# Fitting a minibinder to a TetR/AcrR helical surface

How do you cover a nonpolar patch when charged side chains sit right beside it? This site, on a Pseudomonas TetR/AcrR family transcriptional regulator C-terminal domain-containing protein, mixes leucines, valines and phenylalanine with arginines and acidic residues. A binder has to bury the former without leaving the latter short of water or a partner.

Target: MAVVEYLCDDFIIDLRQLDTSTVGLAEGLRLILDQLVAVVTSPRHVAFYRLVVNGTAHVPEVGQTWYEHGPHVWHSLILRLLEGQRGQGAVAADASLSELPHVLFDALFSHLTTRTVMLGQHCTAEAFRPMIDELTGLVLRRLQQN

Starting 70-residue binder: SVREEAEEIVEYGRKNGYSYDEVFEALIDLILDPVDNIDPSDPEAARELVLEALSVLAEMLKEYKRELES

This is the structural model for those sequences.
Amino acid sequence: MAVVEYLCDDFIIDLRQLDTSTVGLAEGLRLILDQLVAVVTSPRHVAFYRLVVNGTAHVPEVGQTWYEHGPHVWHSLILRLLEGQRGQGAVAADASLSELPHVLFDALFSHLTTRTVMLGQHCTAEAFRPMIDELTGLVLRRLQQN
Amino acid sequence: SVREEAEEIVEYGRKNGYSYDEVFEALIDLILDPVDNIDPSDPEAARELVLEALSVLAEMLKEYKRELES
């Protein structure tokens, strides 16, 4: 599915250029989730997501490739950020981190696509700031309890 | 054909200085109509149509992006 991989790459270009090495965990998570909002609310992504959803019903490899070159990339970046903070106050050395990328990414992605694709709403990035703050707060509090 | 129509969209965008995003949206709008109206009674034809639509989209966007970068 090199064609689907190529098309997906356009949506992660700016993610690859995002530098979280100089900010704390909370700000790093916000930068990543802000980028997700910018991508998913864009008309280009709304259109592409509709094509993937319709196409994968007939060509299951479309959805598989989309996941590997979309959500999986975002999950891996978030996990890398969390693992980089291990043993540094915000994240305990022995914390269980493997599911937290899904909590952050999947909840926000599902909400964004519900609003922009299923409901067809024109949304500004500002509309999602409260959800980003809630998600990051929940994860940070969870990490503090360990 | 979908390919011929896609080529017309790219040419129009080129002549009018459309952004990559504007061409992307126009091409997807073009190919979503036949994809949304696929006849499920012929699964192999349905598969072929989706693969062709994706191929046309990627080819046209790759070329347009290359031109904008030159």
């Amino acid at each position: 599915m090199a064609v689907v991989e190529y098309l997906c790459d356009d949506f992660i270009i700016d993610l690859r250029q995002l530098d979280t090495s100089t900010v704390g965990l909370a700000e790093g998570l916000r930068l990543i989730l802000d980028q997700l909002v910018a991508v998913v609310t864009s008309p280009r992504h709304v259109a592409f997501y509709r094509l993937v959803v319709n196409g994968t019903a007939h060509v299951p490899e479309v959805g598989q490739t989309w996941y590997e070159h979309g959500p999986h990339v975002w999950h891996s970046l978030i996990l890398r950020l969390l693992e980089g903070q291990r043993g540094q106050g915000a994240v305990a050395a022995d914390a269980s981190l493997s599911e937290l990328p899904h909590v952050l990414f999947d909840a926000l992605f599902s909400h964004l696509t519900t609003r922009t694709v299923m409901l067809g709403q024109h949304c500004t990035a500002e509309a999602f700031r409260p959800m980003i703050d809630e998600l990051t707060g929940l994860v940070l509090r969870r990490l503090q309890q360990n | 054909s979908v390919r011929e129509e896609a080529e017309e969209i790219v040419e129009y965008g080129r002549k009018n200085g459309y952004s990559y995003d504007e061409v992307f949206e126009a091409l997807i709008d073009l190919i979503l109509d036949p994809v949304d109206n696929i006849d499920p009674s012929d699964p192999e034809a349905a598969r072929e149509l989706v693969l062709e639509a994706l191929s046309v989209l990627a080819e046209m966007l790759k070329e347009y992006k290359r031109e904008l970068e030159s």

All structures and effects on binding here are a prediction model's estimates, presumably reasonable but not measured. The binder meets the target through helices 2 and 3 and the loop between them. Each trial alters the current lead, meaning the best binder so far.

## Helix 2 and the target's arginines

Trial 1 evaluates Phe24Glu, and this binder is predicted to bind more weakly than the starting design. The helix 2 phenylalanine lies against target Phe11, Arg44 and Phe48. Glutamate forms a salt bridge with that arginine, but gives up both aromatic neighbours and sits near target Asp10. Lost packing and charge repulsion plausibly outweigh the new ion pair.

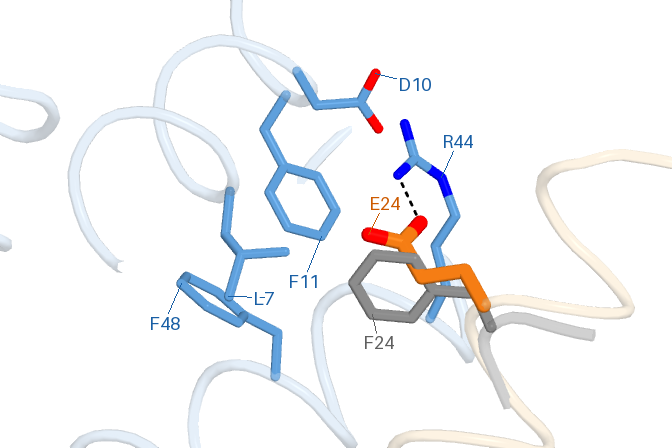
Phe24Glu near target Asp10, Phe11, Arg44 and Phe48, with the old side chain gray, the new one orange and target residues blue. Dashes in these pictures mark polar contacts in a single prediction; the text counts only contacts that most of the models share.

In trial 2, Asp29Glu yields a binder computed to be about equivalent to the current lead. The longer acid reaches target Arg50, where aspartate has no consistent partner. Exposed salt bridges often barely repay their cost in hydration and flexibility, which may apply here. The starting design stays.

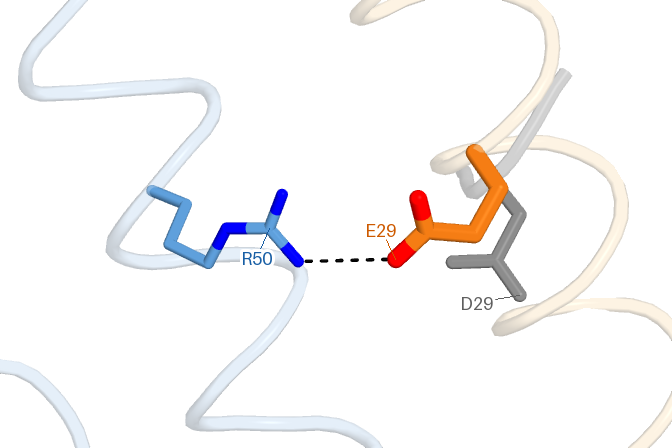
Asp29Glu beside target Arg50.

In terms of predicted binding, trial 3's Leu32Ile + Val35Ile + Asp36Asn + Ile38Val is an improvement. The partners stay the same: binder position 32 meets target Arg50 and Leu51, positions 35 and 36 meet target Asn54, and loop position 38 meets target His58. Binder Tyr20 and Ala46 even lose contacts, so the contacts don't explain the gain, and no single change can take the credit. All four are carried forward.

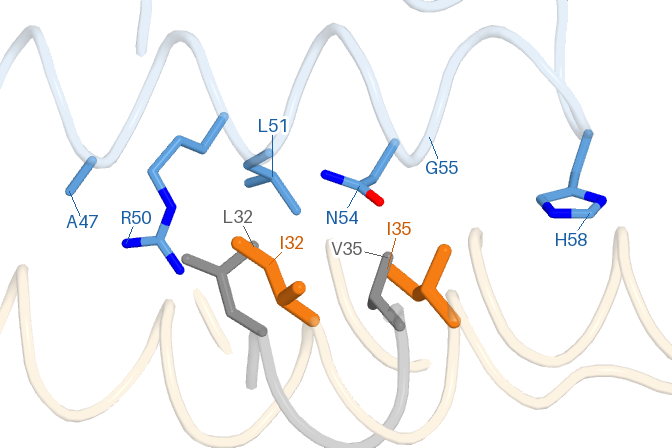
Leu32Ile + Val35Ile with target Arg50, Leu51 and Asn54.

Trial 4 tests Glu25Ile, which is predicted to bind more strongly than the current lead. Glutamate rests against target Pro43 alone, while isoleucine also covers target Arg44. A branched hydrocarbon probably suits the proline ring and the arginine's nonpolar stem better than an acid that forms no salt bridge. The change is kept.

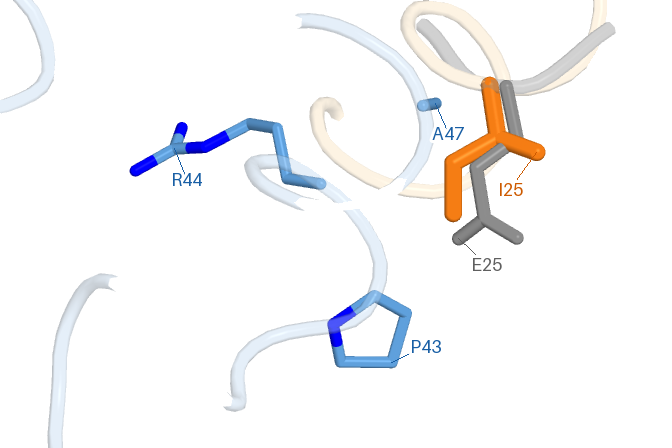
Glu25Ile with target Pro43, Arg44 and Ala47.

Asn36Met, applied in trial 5, yields essentially the same modelled affinity and is not kept. The hydrogen bond to target Asn54 disappears, and methionine only grazes that residue. This suggests that the bond at the end of helix 2 is worth little, perhaps because water can replace it.

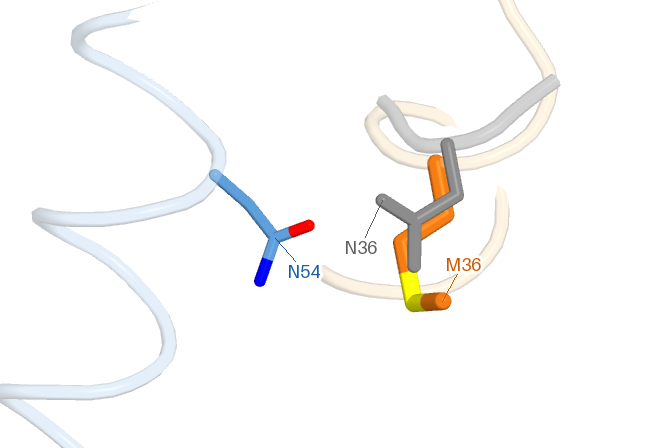
Asn36Met beside target Asn54.

## Around target Leu7, Phe48 and Leu51

For predicted binding, trial 6's Phe24Ala + Ile35Leu + Leu57Ile + Leu61Val is a step backward. Binder positions 35 and 57 keep their respective target partners, Asn54 and Leu7, and position 61 remains marginal. Alanine at 24 loses target Phe11 and Phe48 with no salt bridge in exchange. That is a likely cost, though the trial doesn't isolate it.

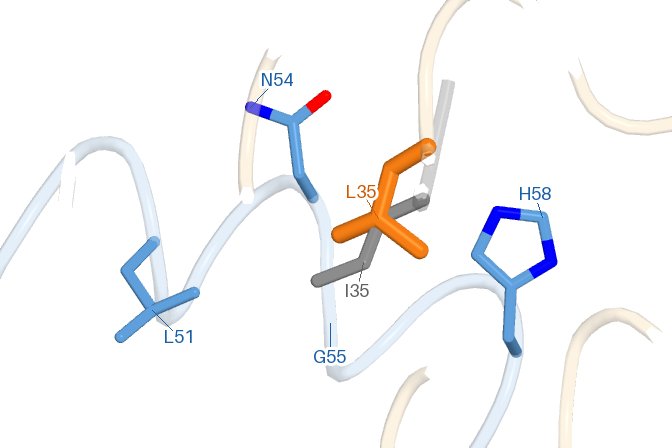
Ile35Leu among target Leu51, Asn54, Gly55 and His58.

Trial 7 evaluates Leu54Gln, and this binder is expected to bind far more weakly. The helix 3 leucine sits against target Leu51, whereas glutamine merely brushes target Val3, Val4, Leu51 and Val62. None of those side chains can hydrogen bond to an amide, so glutamine probably sheds water and gets little back.

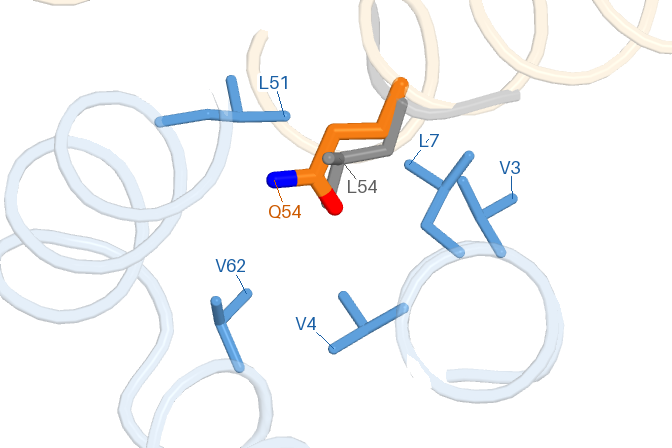
Leu54Gln among target Val3, Val4, Leu51 and Val62.

Phe24Glu, applied to the current lead in trial 8, yields a tighter predicted binder and is carried forward. Glutamate again trades aromatic packing for a salt bridge to target Arg44, but now lies against target Leu7 without the close approach to target Asp10. Binder Ile25 gains target Ala47, and binder Leu54 and Leu57 gain target Val3, while binder Tyr20, Lys62 and Lys65 lose contacts.

Why the reversal from trial 1? The intervening changes may let the binder seat differently, and one of them removes the neighbouring acid at position 25. A rejected substitution can deserve another look once its surroundings change.

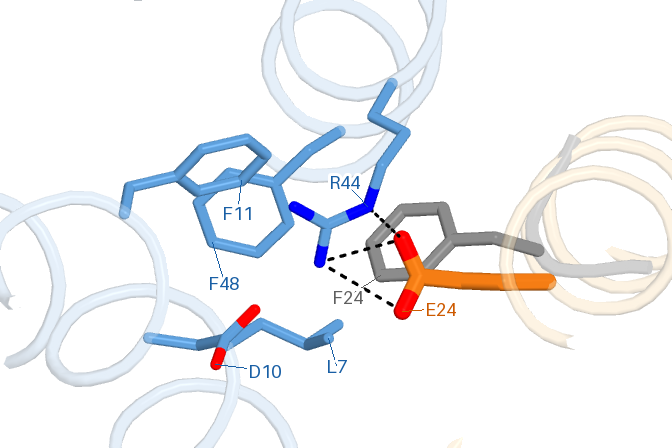
Phe24Glu with target Leu7, Asp10, Arg44 and Phe48.

## The target's first helix and the Pro43 patch

In modelled binding, trial 9's Glu24Ala + Ile25Leu + Leu51Gln + Ala58Ile is a large step backward. Binder position 24 loses its salt bridge, and leucine at 25 retains only target Pro43. On helix 3, glutamine loosens the contact with target Val59. Isoleucine at 58 spreads across target Ala2, Val3 and Tyr6, but any benefit there appears swamped.

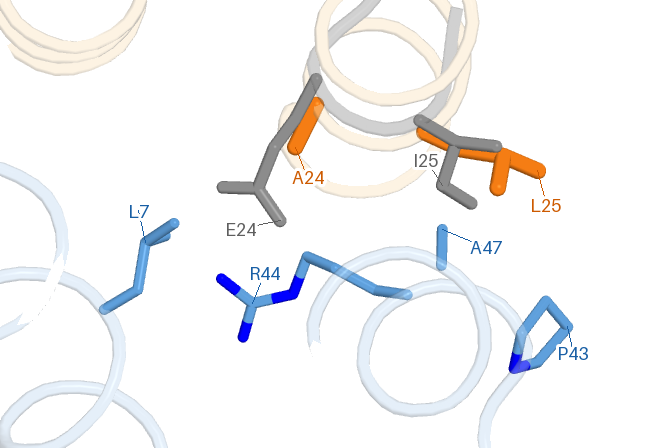
Glu24Ala + Ile25Leu with target Leu7, Pro43, Arg44 and Ala47.

Trial 10 tests Ala58Glu, predicted to bind about as strongly as the current lead. Both side chains touch target Val3. Glutamate may offer its carbon stem while leaving its charge in water, which would explain the tolerance at this helix 3 position. Alanine stays.

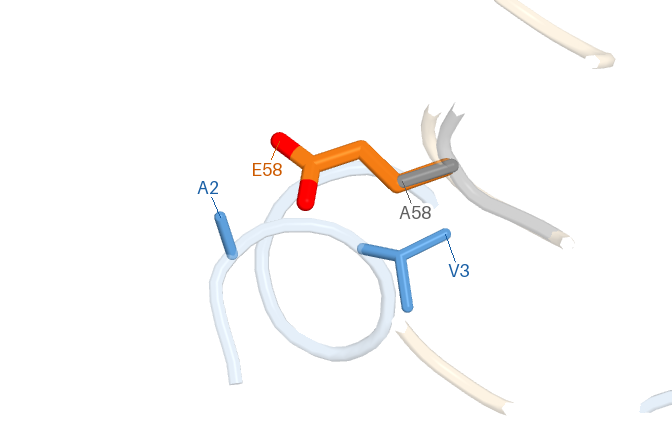
Ala58Glu beside target Ala2 and Val3.

In trial 11, Glu24His + Ile25Val + Ile28Leu + Asn36Ala yields a much looser binder by prediction. Histidine touches target Asp10 and Arg44 but forms no salt bridge, and the smaller valine misses target Ala47. Leucine at 28 keeps the same partners, position 36 stays peripheral, and helix 3 loses its packing against target Val3. The losses at binder positions 24 and 25 are plausible causes, though unproven.

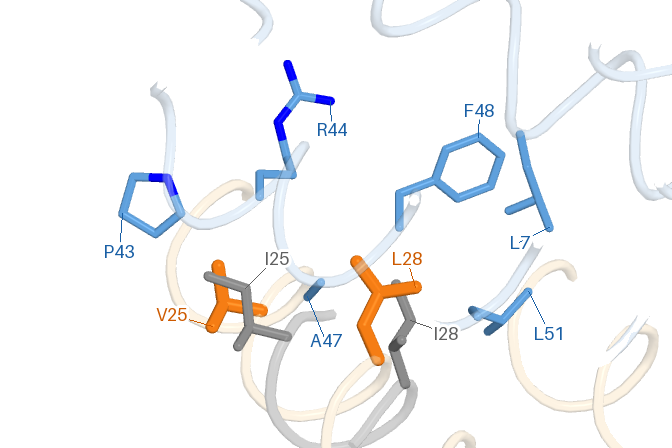
Ile25Val + Ile28Leu with target Pro43, Arg44, Ala47, Phe48 and Leu51.

In terms of computed binding, trial 12's Ile25Thr + Ile32Val + Asn36Thr + Ala58Ile is a large setback. Threonine at 25 only skims target Pro43, Arg44 and Ala47, and valine offers less bulk to target Arg50 and Leu51. Binder Thr36 hydrogen bonds to target Asn54 and binder Ile58 adds target Tyr6, but these apparently cannot offset thinner packing along helix 2.

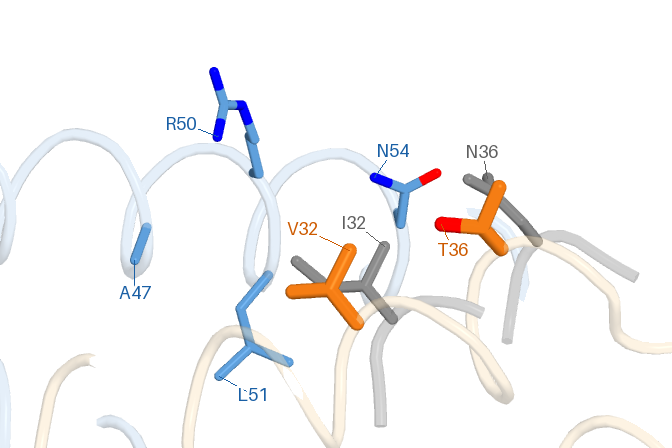
Ile32Val + Asn36Thr with target Arg50, Leu51 and Asn54.

## Along the target from Val59 to Arg44

Trial 13 evaluates Asn16His + Pro34Tyr + Val38Ile + Val50Thr, and predicted binding is about level with the current lead. Binder positions 16 and 34 have no lasting target contact before or after. Position 38 still meets target His58, and threonine, shaped much like valine, preserves the packing against target His58 and Val59. None of the changes is kept.

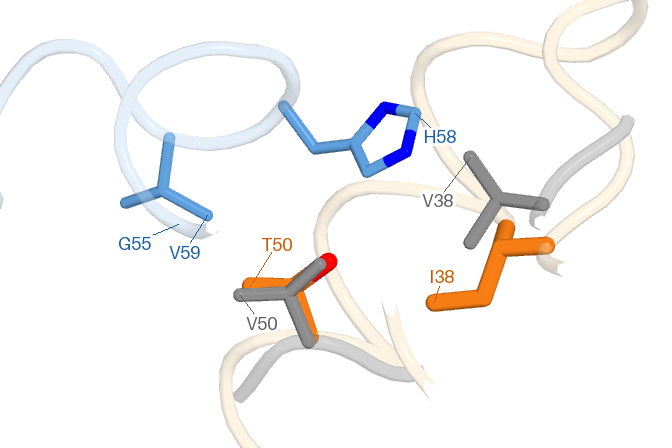
Val38Ile + Val50Thr with target Gly55, His58 and Val59.

Ile25Thr + Asp29Glu + Ile32Met + Ala46Val, applied in trial 14, yields a far looser predicted binder. In the current lead, these positions engage the target from Pro43 to His58, including a salt bridge that binder Asp29 now makes with target Arg50. The variant cannot be placed reliably on the target, so there are no trustworthy new contacts to explain the drop.

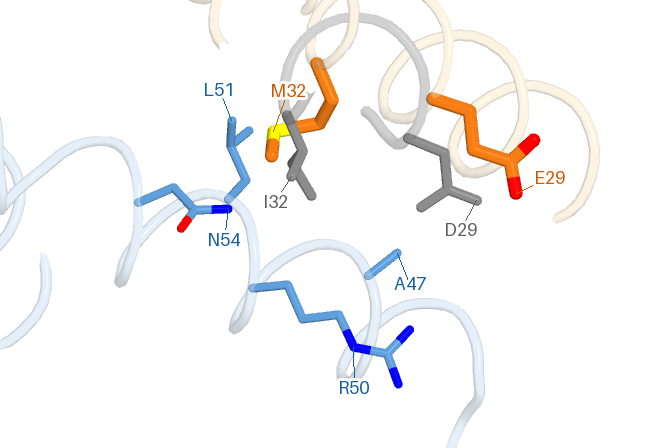
Asp29Glu + Ile32Met with target Ala47, Arg50, Leu51 and Asn54.

For expected binding, trial 15's Ile31Tyr is a step backward. The helix 2 isoleucine nestles against target Leu51, while tyrosine finds no stable partner, and binder Ile25 also loses target Ala47. The long, flat ring probably fits poorly in a space suited to a compact aliphatic group.

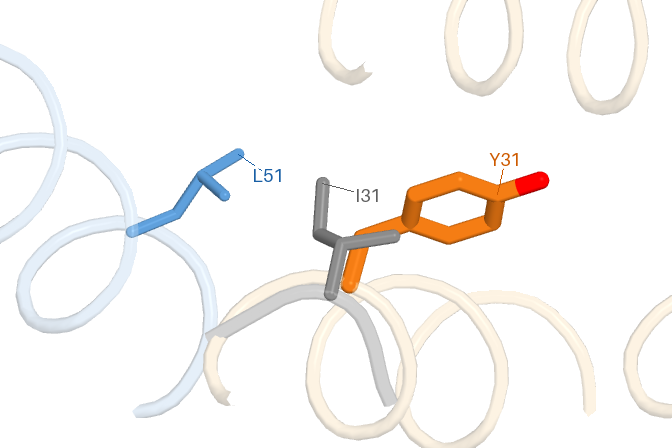
Ile31Tyr beside target Leu51.

Trial 16 tests Val50Thr alone, and this binder is modelled to bind about as strongly as the current lead. Threonine keeps target Val59 and exchanges target His58 for Gly55, while binder Ile35 gains a backbone hydrogen bond with that histidine. As in trial 13, a hydroxyl seems acceptable in a side chain of this size. Valine stays.

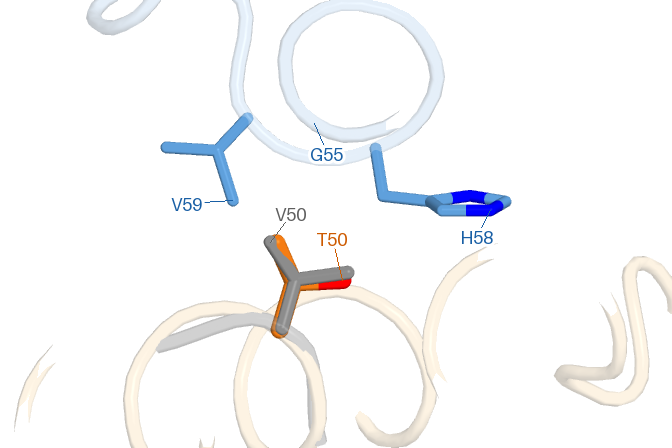
Val50Thr with target Gly55, His58 and Val59.

In trial 17, Glu24Asp yields a looser predicted binder. Aspartate keeps the salt bridge to target Arg44 but no longer touches target Leu7. Binder Ile31 also loses target Leu51, and binder Lys65 loses its hydrogen bond to target Tyr6. Charge alone seems insufficient: glutamate's extra methylene may allow the ion pair and the surrounding packing to coexist.

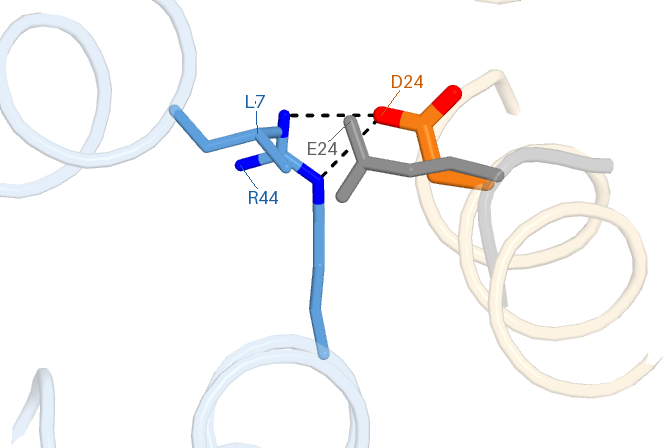
Glu24Asp with target Leu7 and Arg44.

## The interface as a whole

The best design comes from trial 8 and carries Phe24Glu + Glu25Ile + Leu32Ile + Val35Ile + Asp36Asn + Ile38Val. It is predicted to bind far better than the start, with a confidently modelled interface.

Final binder: SVREEAEEIVEYGRKNGYSYDEVEIALIDLIIDPINNVDPSDPEAARELVLEALSVLAEMLKEYKRELES

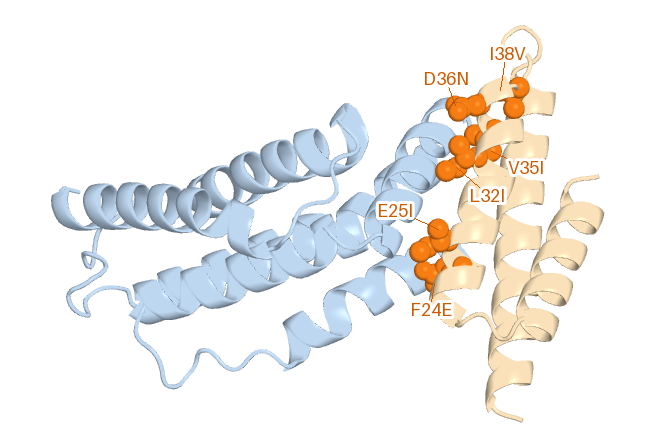
The final complex, with the target pale blue, the binder pale orange and side chains that differ from the start as orange spheres.

The predictions favor an aliphatic core around target Leu51, supplied by binder Ile28, Ile31, Ile32 and Leu54, with binder Ile25 covering target Pro43, Arg44 and Ala47. At binder position 24 they favor glutamate paired with target Arg44, but only in the background carrying the other retained changes. In the starting design, phenylalanine does better.

Binder positions 29, 36, 50 and 58 tolerate the single substitutions tried, and an extra polar contact at the edge need not improve predicted affinity. The predictions argue against glutamine at binder position 54, tyrosine at 31 and a shortened acid at 24. Replacing binder Ile25 also looks risky: every combination that does so fares far worse, although other changes always accompany it.